Researcher: The target is a phosphotransferase family enzyme from Streptomyces.

Target sequence: MARWLAAEGFPASRLVGGLEQPFLIDGHPVTFWRLIVEGDRKATYAELGGVLSDLHSMTVPTGLELPAFDPFGKQELRISKAPIPDDDRVFLRKRWQELRGQFEELRFETPKGPVHGDAHVQNLMVNDRDEVILIDFEAFCFDHPEWDLMVTAVEHYSLGWQTDEQYADFVRAYGRDLYDWHGYDTLRRLQEFGMTTWLMQNVQENEETAAEYRRRIAGLRNDDAPRDWRPW

Starting nanobody sequence: EVQLVESGGGLVQPGGSLRLSCTASGMIDNIRAMGWYRQAPGNQRELAATIRSDGSTFYADSVKGRFTISRDKNTVYLQMNSLKPEDTAVYYCHLRELLEIGVYKYYWGQGTQVTVSS

Computed backbone of the complex, before any changes:
């Protein structure tokens, strides 16, 4: 399968051959994008760790302005609009304010730099030339590297979606385990909250989605309970 | 085409030393990391040591304090001291190249045998 992808990377926009686009061909606007032809294998957690360590080691060029990571931006709208019970809406608003307070108390140990903003193994592709490609730079930002470690660590420690070997490969390749940082639980709560509010937008589509939402909201109400959440 | 050429493997007694080297040949513009993985019979390939373009290093716990990785341009070295029978493996040189932002190529050597036996 061929995919049509825009490879817009830090530090500069990348378009075909540096050509200014769009072109006009026969009076119609035309835009060219780099095509990724998927290869036969999936990227590994070792590759994800190595690629993220390289990204986080880069220096942002002087004059390039990147936004900060925004863990809060969509949540208020989701809470207000979602077709959920009023008791849950009240709870989510209260929990959201608690999480903002916890976030304000975080002390990051790392300097700010380039951050992918949505780093997980499904955003790492391998093409037909066995090149490893980091995709989906829509959340690319200037912030602390811990934001790019959050999803993988939470999927392992909280959700149990990765084997011990897979996560160990990630940690060895990256050079650090987020779990050893005192801020891990705050990032876990932020990630779990966001996963729940994302899902709740669709609870009226079918009973399977509604049942998963009920599992997740019950988990948010009990921070210490094991998570029985499913990949969605 | 880039090729990784390894040397320095062999048979050594426990407590001995070996020095592996690996040179990248061909056109390669932007090396972000070089290092070694190893694979003992019946095991998965595991990272032993890596050195990044900024000079930072990583060592697996099983080799830390005994192995030293270093790099001179396109050549990476692994000084292996106080060798143990459990260090017996095929050692594979690896290299990560940055082709453009977000796009990486990995290269692997053919492997060199290290055997630690009395």
């Amino acid at each position: 399968m061929a995919r049509w992808l825009a490879a817009e990377g830090f530090p500069a926009s990348r378009l075909v051959g540096g050509l200014e686009q769009p072109f006009l061909i026969d009076g119609h606007p035309v835009t060219f994008w780099r095509l990724i032809v998927e290869g036969d294998r999936k990227a590994t957690y070792a590759e994800l760790g190595g690629v993220l360590s390289d990204l986080h080691s880069m220096t942002v060029p002087t004059g390039l302005e990147l936004p900060a990571f925004d863990p809060f931006g969509k949540q208020e709208l989701r809470i207000s609009k979602a077709p959920i019970p009023d008791d849950d809406r009240v709870f989510l608003r209260k929990r959201w304010q608690e999480l903002r307070g916890q976030f304000e108390e975080l002390r990051f140990e790392t300097p700010k730099g380039p951050v992918h903003g949505d780093a997980h193994v499904q955003n790492l592709m391998v093409n037909d030339r066995d090149e490893v490609i980091l995709i989906d730079f829509e959340a690319f930002c200037f912030d602390h590297p811990e934001w790019d470690l959050m999803v993988t660590a939470v999927e392992h420690y909280s959700l149990g979606w990765q084997t011990d070997e897979q996560y160990a490969d990630f940690v060895r390749a990256y050079g650090r385990d987020l779990y050893d940082w005192h801020g891990y639980d705050t990032l876990r709560r932020l990630q779990e909250f966001g996963m729940t509010t994302w899902l709740m937008q669709n609870v009226q589509e079918n009973e399977e989605t509604a049942a998963e939402y009920r599992r997740r909201i019950a988990g948010l109400r009990n921070d210490d309970a094991p998570r029985d959440w499913r990949p969605w | 085409e880039v090729q990784l050429v390894e040397s320095g493997g062999g048979l050594v007694q426990p407590g001995g030393s070996l020095r592996l080297s690996c040179t990248a040949s061909g056109m390669i513009d932007n090396i972000r990391a070089m290092g070694w993985y190893r694979q003992a019979p019946g095991n998965q390939r595991e990272l032993a040591a890596t050195i990044r373009s900024d000079g930072s290093t990583f060592y697996a716990d099983s080799v830390k304090g005994r192995f030293t990785i270093s790099r001179d341009k396109n050549t990476v070295y692994l000084q292996m001291n106080s060798l143990k029978p459990e260090d017996t493996a095929v050692y594979y040189c690896h290299l990560r190249e940055l082709l453009e932002i977000g796009v990486y190529k990995y290269y692997w050597g053919q492997g060199t045998q290290v055997t630690v036996s009395s």

Modeller: All structures and binding outcomes here are computed predictions, not measurements.

Researcher: With each chain numbered sequentially, do the binder changes F58H and E100F bring about stronger binding than the starting design has?

Modeller: No, predicted binding weakens greatly. At the start, F58 in CDR2 rests against target R172, and E100 in CDR3 forms a salt bridge with target R34. The variant cannot be placed reliably on the target. Losing the charge pair may hurt, but the two changes cannot be separated. The starting design remains the baseline.

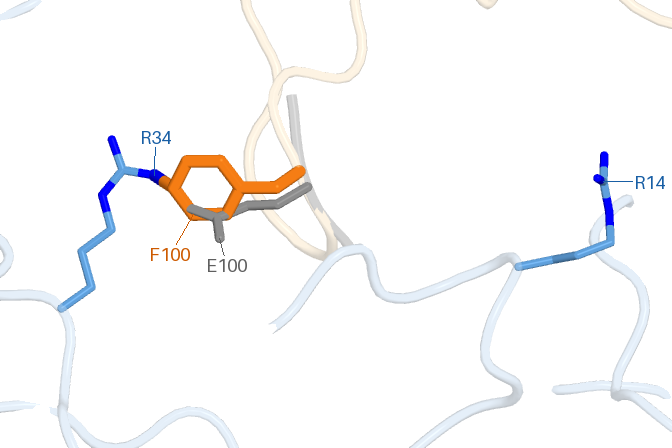
Binder change E100F beside target R14 and R34, with the old side chain gray, the new one orange and target residues blue. Dashes in these pictures mark polar contacts in a single prediction; the text goes by what most predictions agree on, which may be fewer bonds.

Researcher: Would a variant with F58N and E97Q outcompete the baseline for the target?

Modeller: Yes, the prediction suggests it would. The smaller, polar N58 lies against target G175 instead of R172, and binder framework residue E46 gains a salt bridge with that arginine. Removing the ring may free the arginine to pair. Binder position 97 makes no lasting contact before or after, though an indirect effect is possible. Both changes enter the baseline.

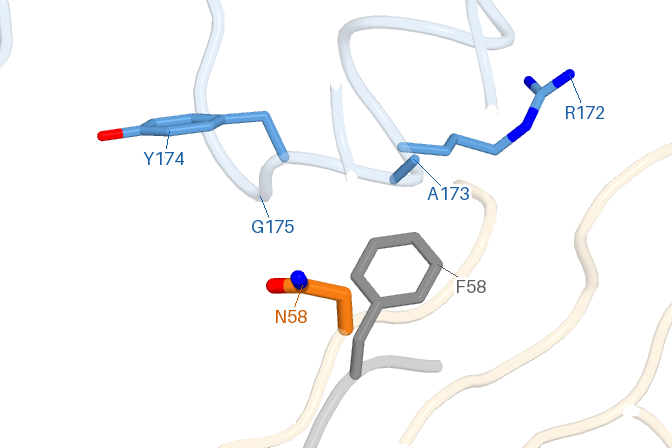
Binder change F58N with target R172, A173, Y174 and G175.

Researcher: Would R52H with I101L bind better or worse than that baseline?

Modeller: Far worse, as modelled. Binder R52 hydrogen-bonds to target S53 and the backbone of A173 and Y174, while binder I101 sits against target F10 and M58. Histidine may be too short for those bonds, and leucine branches differently from isoleucine. With no dependable pose for the variant, either could be responsible, and neither is kept.

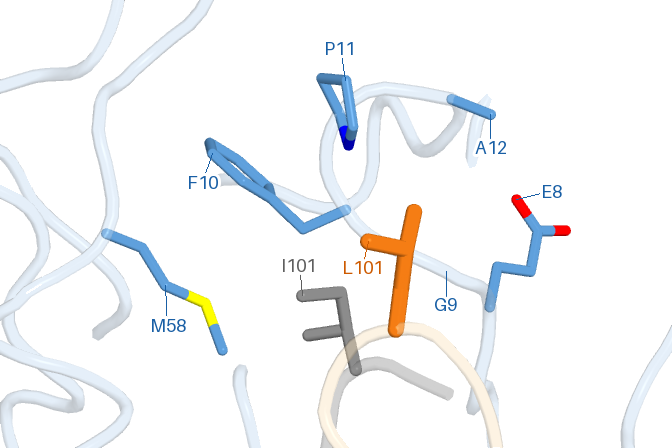
Binder change I101L, laid onto the earlier design's pose, near target F10 and M58.

Researcher: Does Y104I alone strengthen binding?

Modeller: No, computed binding falls sharply. Binder Y104 lies against target V51 and D54, hydrogen-bonds to D54, and pairs backbone to backbone with target V132. Isoleucine keeps the backbone bond and touches target E47, V51 and V132, but gives up D54. The binder shifts, gaining some contacts and losing others, including its E46 bridge to target R172. The site seems to prefer a ring bearing a hydrogen-bond donor, and tyrosine stays.

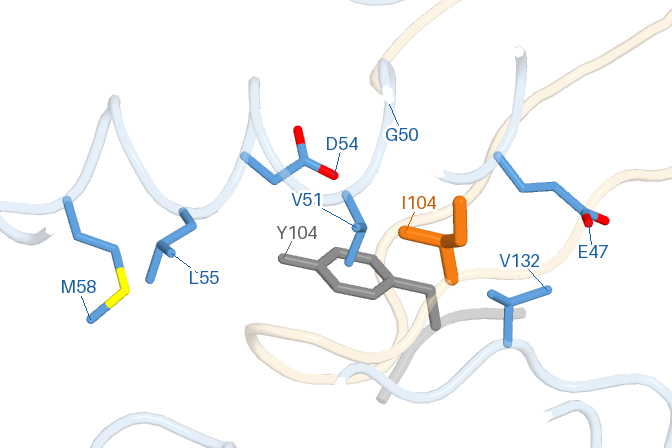
Binder change Y104I among target E47, V51, D54 and V132.

Researcher: Would R96Y plus Y104F outcompete the baseline?

Modeller: No, it would be expected to lose heavily. Binder R96 touches target G50 and hydrogen-bonds to its backbone. Tyrosine replaces that flexible, positive side chain with a neutral ring, while F104 lacks the hydroxyl for bonding to target D54. No trustworthy pose emerges to show which matters more, and both are dropped.

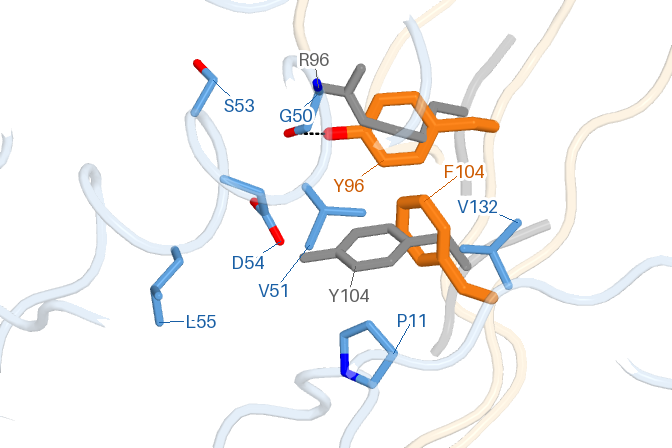
Binder changes Y104F and R96Y near target G50, V51 and D54.

Researcher: Would the Y106N variant bind better or worse?

Modeller: Much worse, by the prediction. The ring of binder Y106 lies against target E47 and V132. Asparagine makes a hydrogen bond to E47 but loses that packing. A small polar group apparently cannot make up for the surface the ring covers, so the baseline keeps Y106.

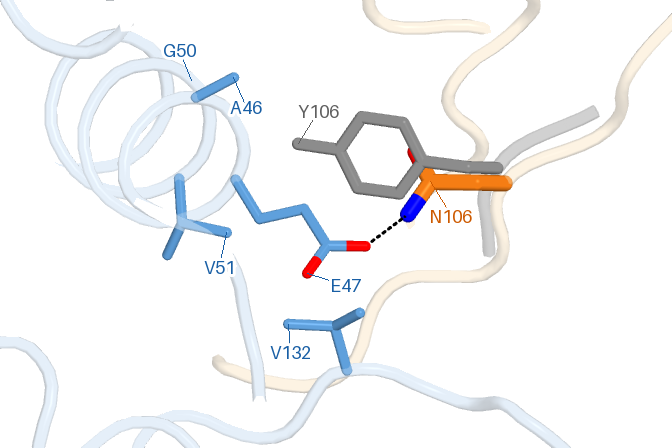
Binder change Y106N with target E47, V51 and V132.

Researcher: Do V103T and Y104T together give stronger binding?

Modeller: No, modelled binding is far weaker. Binder V103 rests on target I133, and threonine brings a hydroxyl to that nonpolar contact. At 104, threonine removes the ring that spans target V51 and D54. Either could be costly, but the variant's placement is too uncertain to read new contacts. The baseline stands.

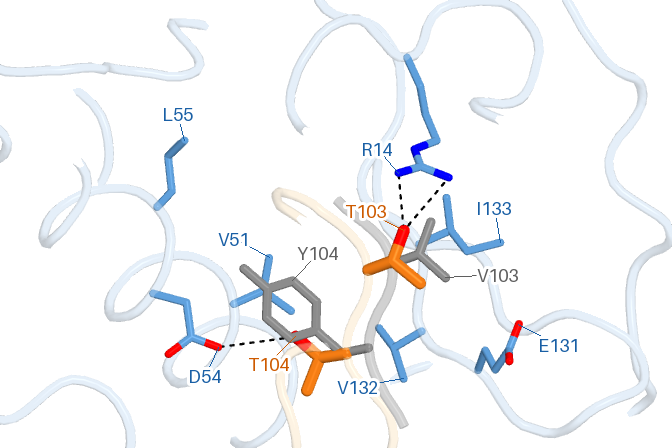
Binder changes Y104T and V103T near target V51, D54, V132 and I133.

Researcher: Would Y104L win against the baseline in a competition for the target?

Modeller: No, it is predicted to lose by a wide margin. Leucine is hydrophobic, but has neither tyrosine's flat face for target V51 and D54 nor its donor for D54, and the variant finds no convincing pose. Taken with isoleucine, this suggests that hydrophobicity alone is insufficient here. Leucine is not adopted.

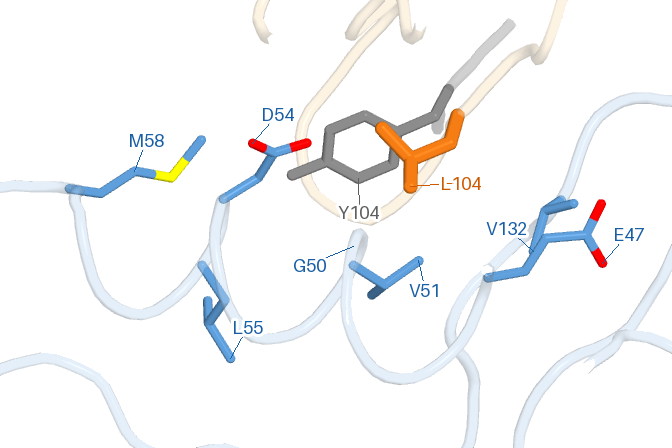
Binder change Y104L beside target V51, D54, L55 and V132.

Researcher: Would D29F with Y104W bind better or worse?

Modeller: Better, according to the prediction. Binder W104 preserves the packing against target V51 and D54, the hydrogen bond to D54 and the backbone bond to V132. Its indole offers a broader ring with an NH donor, which plausibly suits this site. Binder R96 also gains a salt bridge with target D54. Position 29 in CDR1 has no persistent target contact either way, but this variant cannot apportion the credit. Both changes are carried forward.

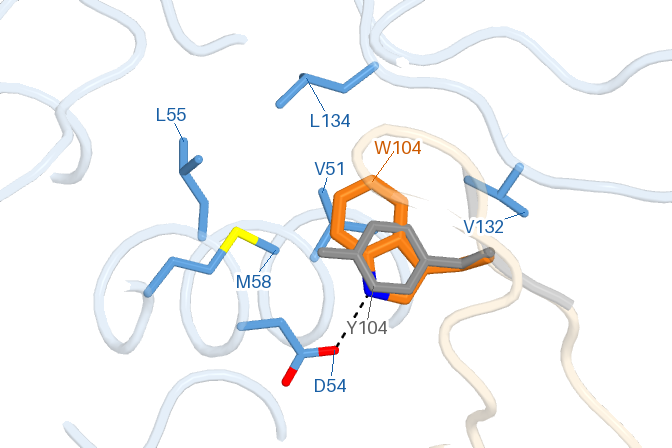
Binder change Y104W among target V51, D54, V132 and L134.

Researcher: Does G102N bring about stronger binding than the new baseline has?

Modeller: No, predicted binding about matches it. Binder N102 keeps glycine's backbone pairing with target L134, adds another hydrogen bond to that backbone and touches target F137. Binder I101 also reaches target W4, and binder W104 reaches target L134. These added contacts do not explain the level result. Glycine stays.

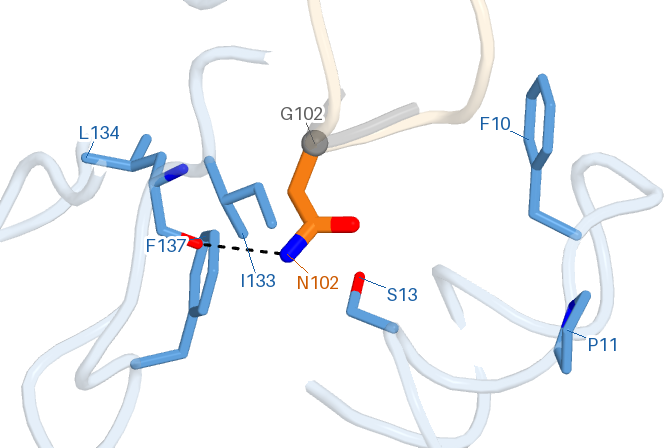
Binder change G102N with target I133, L134 and F137.

Researcher: Would R52Q with I101L outcompete the baseline?

Modeller: No, the model has it losing badly. Binder Q52 only grazes target S53, A173 and Y174, where arginine makes hydrogen bonds, and the bridge from binder E46 to target R172 disappears. Binder L101 still meets target E8 and M58 but loses F10. The shorter, neutral glutamine may be the problem, though leucine is present in both variants that have altered 52 so far. Neither change is retained.

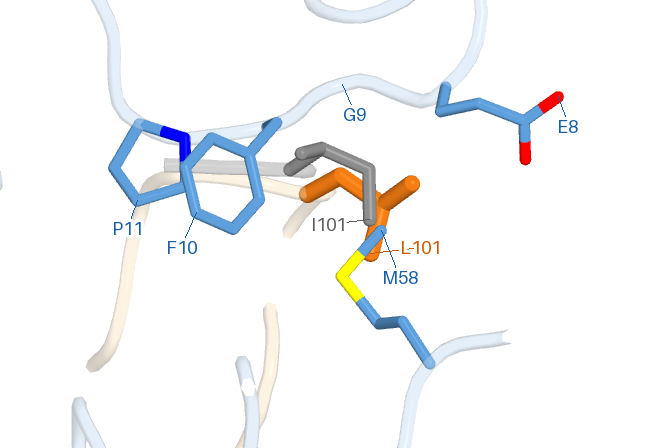
Binder change I101L near target E8, F10 and M58.

Researcher: Would E100I with W104Q bind better or worse?

Modeller: Far worse, as computed. In the baseline, binder E100 forms salt bridges with target R14 and R34, which isoleucine cannot do. Glutamine at 104 can donate a hydrogen bond, but has no ring to lay against target V51 and D54. These are inferences from chemistry, since the variant has no reliable pose. The baseline is unchanged.

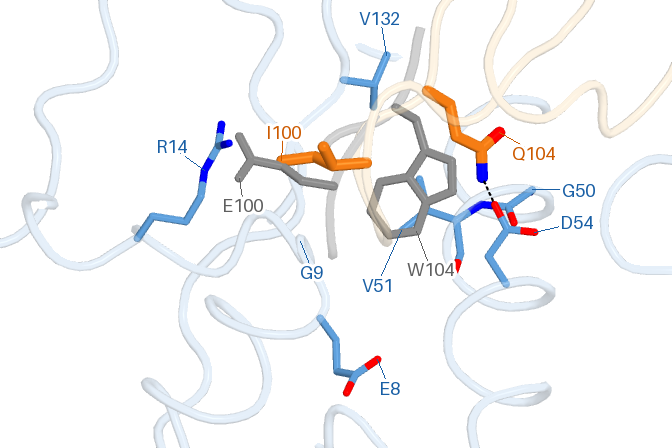
Binder changes W104Q and E100I with target R14, V51, D54 and V132.

Researcher: Do E100D and V103A strengthen binding?

Modeller: No, binding is predicted to weaken. The shorter D100 keeps the salt bridge with target R34 but loses R14. Binder V103 packs against target E131 and I133, whereas alanine merely brushes V132 and I133. Binder W104 gains contact with target L134, yet the lost reach at one or both positions seems to outweigh it. Both changes are set aside.

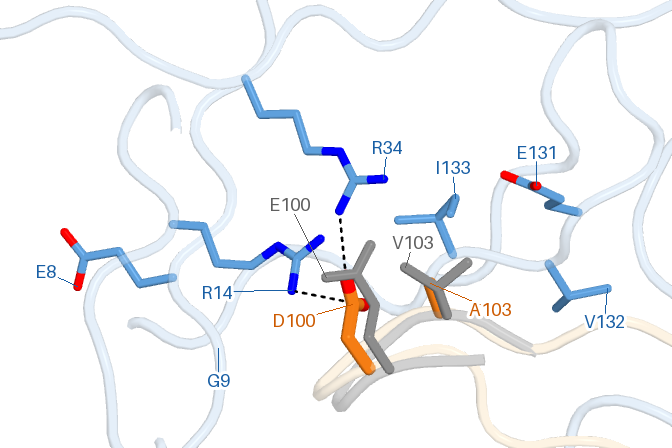
Binder changes E100D and V103A near target R14, R34, E131 and I133.

Researcher: Would the R52K variant outcompete the baseline?

Modeller: Yes, it would be expected to. Lysine keeps arginine's hydrogen bonds to target S53 and the backbone of A173 and Y174. Binder framework residue L47 gains a backbone hydrogen bond to target R172 and packs against A173. A long, positive donor suits backbone carbonyls at the end of a helix, and lysine's smaller tip may let the framework settle closer. K52 joins the baseline.

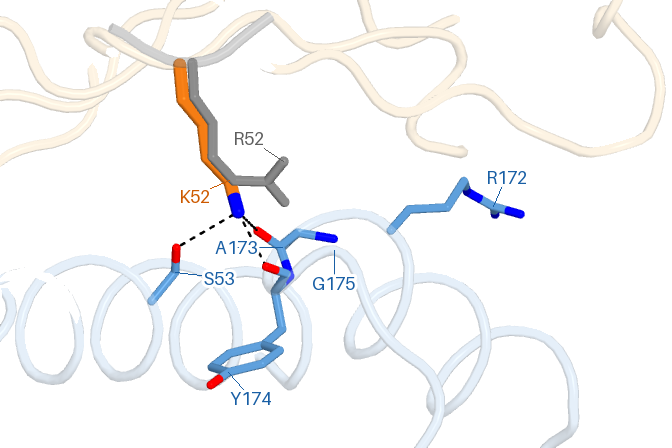
Binder change R52K with target S53, R172, A173 and Y174.

Researcher: Would R96K bind better or worse than that?

Modeller: Much worse, in the prediction. Binder R96 rests on target G50 and forms a salt bridge with D54. Lysine bonds to the G50 backbone and touches D54 without the bridge. Binder N58 and L98 gain contacts, but binder E46 and L47 lose their hold around target R172 and A173. Arginine's longer reach and broad charged tip may help position the whole binder, and it stays.

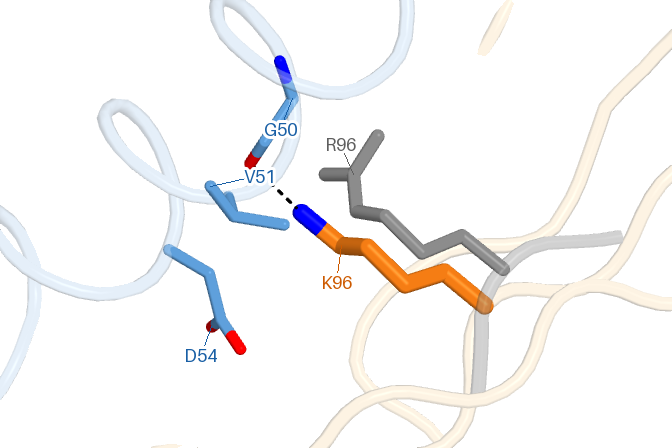
Binder change R96K beside target G50, V51 and D54.

Researcher: Does the reversion W104Y bring about stronger binding?

Modeller: No, modelled binding weakens. Tyrosine makes the same kinds of contact with target V51, D54 and V132, but its neighbours fare differently. Binder R96 trades its bridge with target D54 for a bond to the G50 backbone, binder K105 stops packing against target E131, and binder Y106 loses a bond to the backbone of target E47. This single change shows that tryptophan itself contributes, perhaps by seating the surrounding loop. W104 is kept.

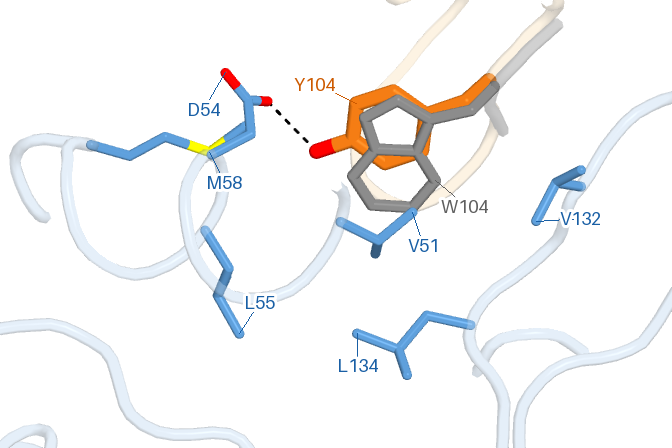
Binder change W104Y among target V51, D54, V132 and L134.

Researcher: Would K105H outcompete the baseline?

Modeller: No, it is predicted to lose. Both residues pack against target E131, but lysine hydrogen-bonds to the backbone of target R129 and histidine to that of D130. Lysine's length and positive charge may better suit a spot beside two acidic residues than a mostly neutral ring does. K105 remains.

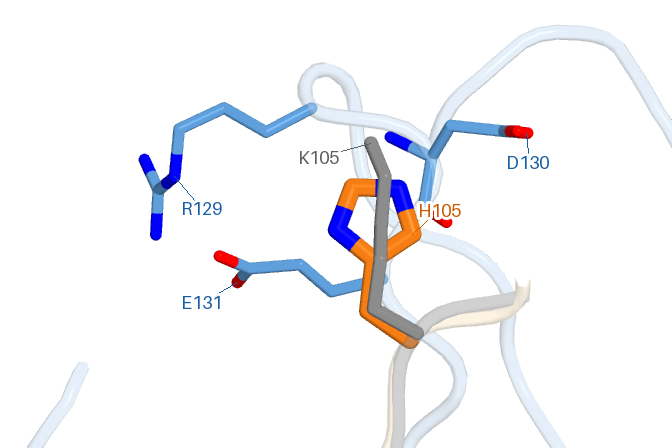
Binder change K105H with target R129, D130 and E131.

Researcher: Which design comes out best overall?

Modeller: The one carrying D29F, R52K, F58N, E97Q and Y104W. It is predicted to bind far better than the start, and its interface is modelled with confidence.

Final sequence: EVQLVESGGGLVQPGGSLRLSCTASGMIFNIRAMGWYRQAPGNQRELAATIKSDGSTNYADSVKGRFTISRDKNTVYLQMNSLKPEDTAVYYCHLRQLLEIGVWKYYWGQGTQVTVSS

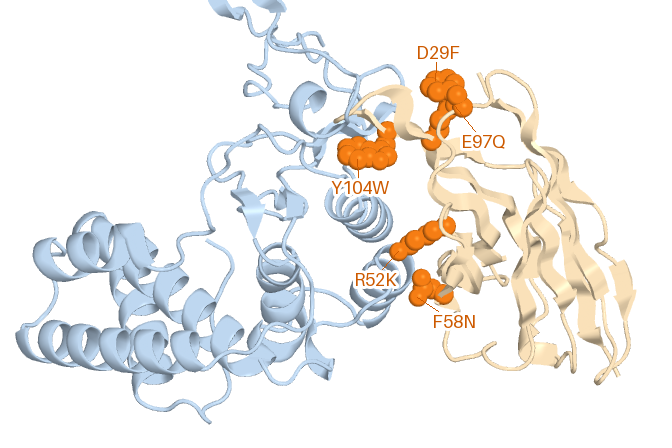
The whole final complex, with the target pale blue, the binder pale orange and side chains that differ from the start as orange spheres.

Researcher: What does this target want from a binder?

Modeller: The predictions favor a CDR3 that pairs its backbone at 102 and 104 with target L134 and V132 while covering the helix around target D54. Binder position 104 does best with an aromatic donor, tryptophan ahead of tyrosine. Around it, they favor arginine at 96 for target D54, lysine at 105 for target R129 and E131, and tyrosine at 106 for target E47 and V132.

In CDR2, they favor lysine at 52 for target S53 and the backbone of A173 and Y174, with binder E46 and L47 engaging target R172. Support for binder N58, acidic E100 and hydrophobic I101 and V103 is less certain, because those positions change only in pairs.

The predictions argue against aliphatic residues at 104, against trading the ring at 106 for a small polar group, and against treating lysine and arginine as interchangeable, since the same swap helps at 52 and costs heavily at 96.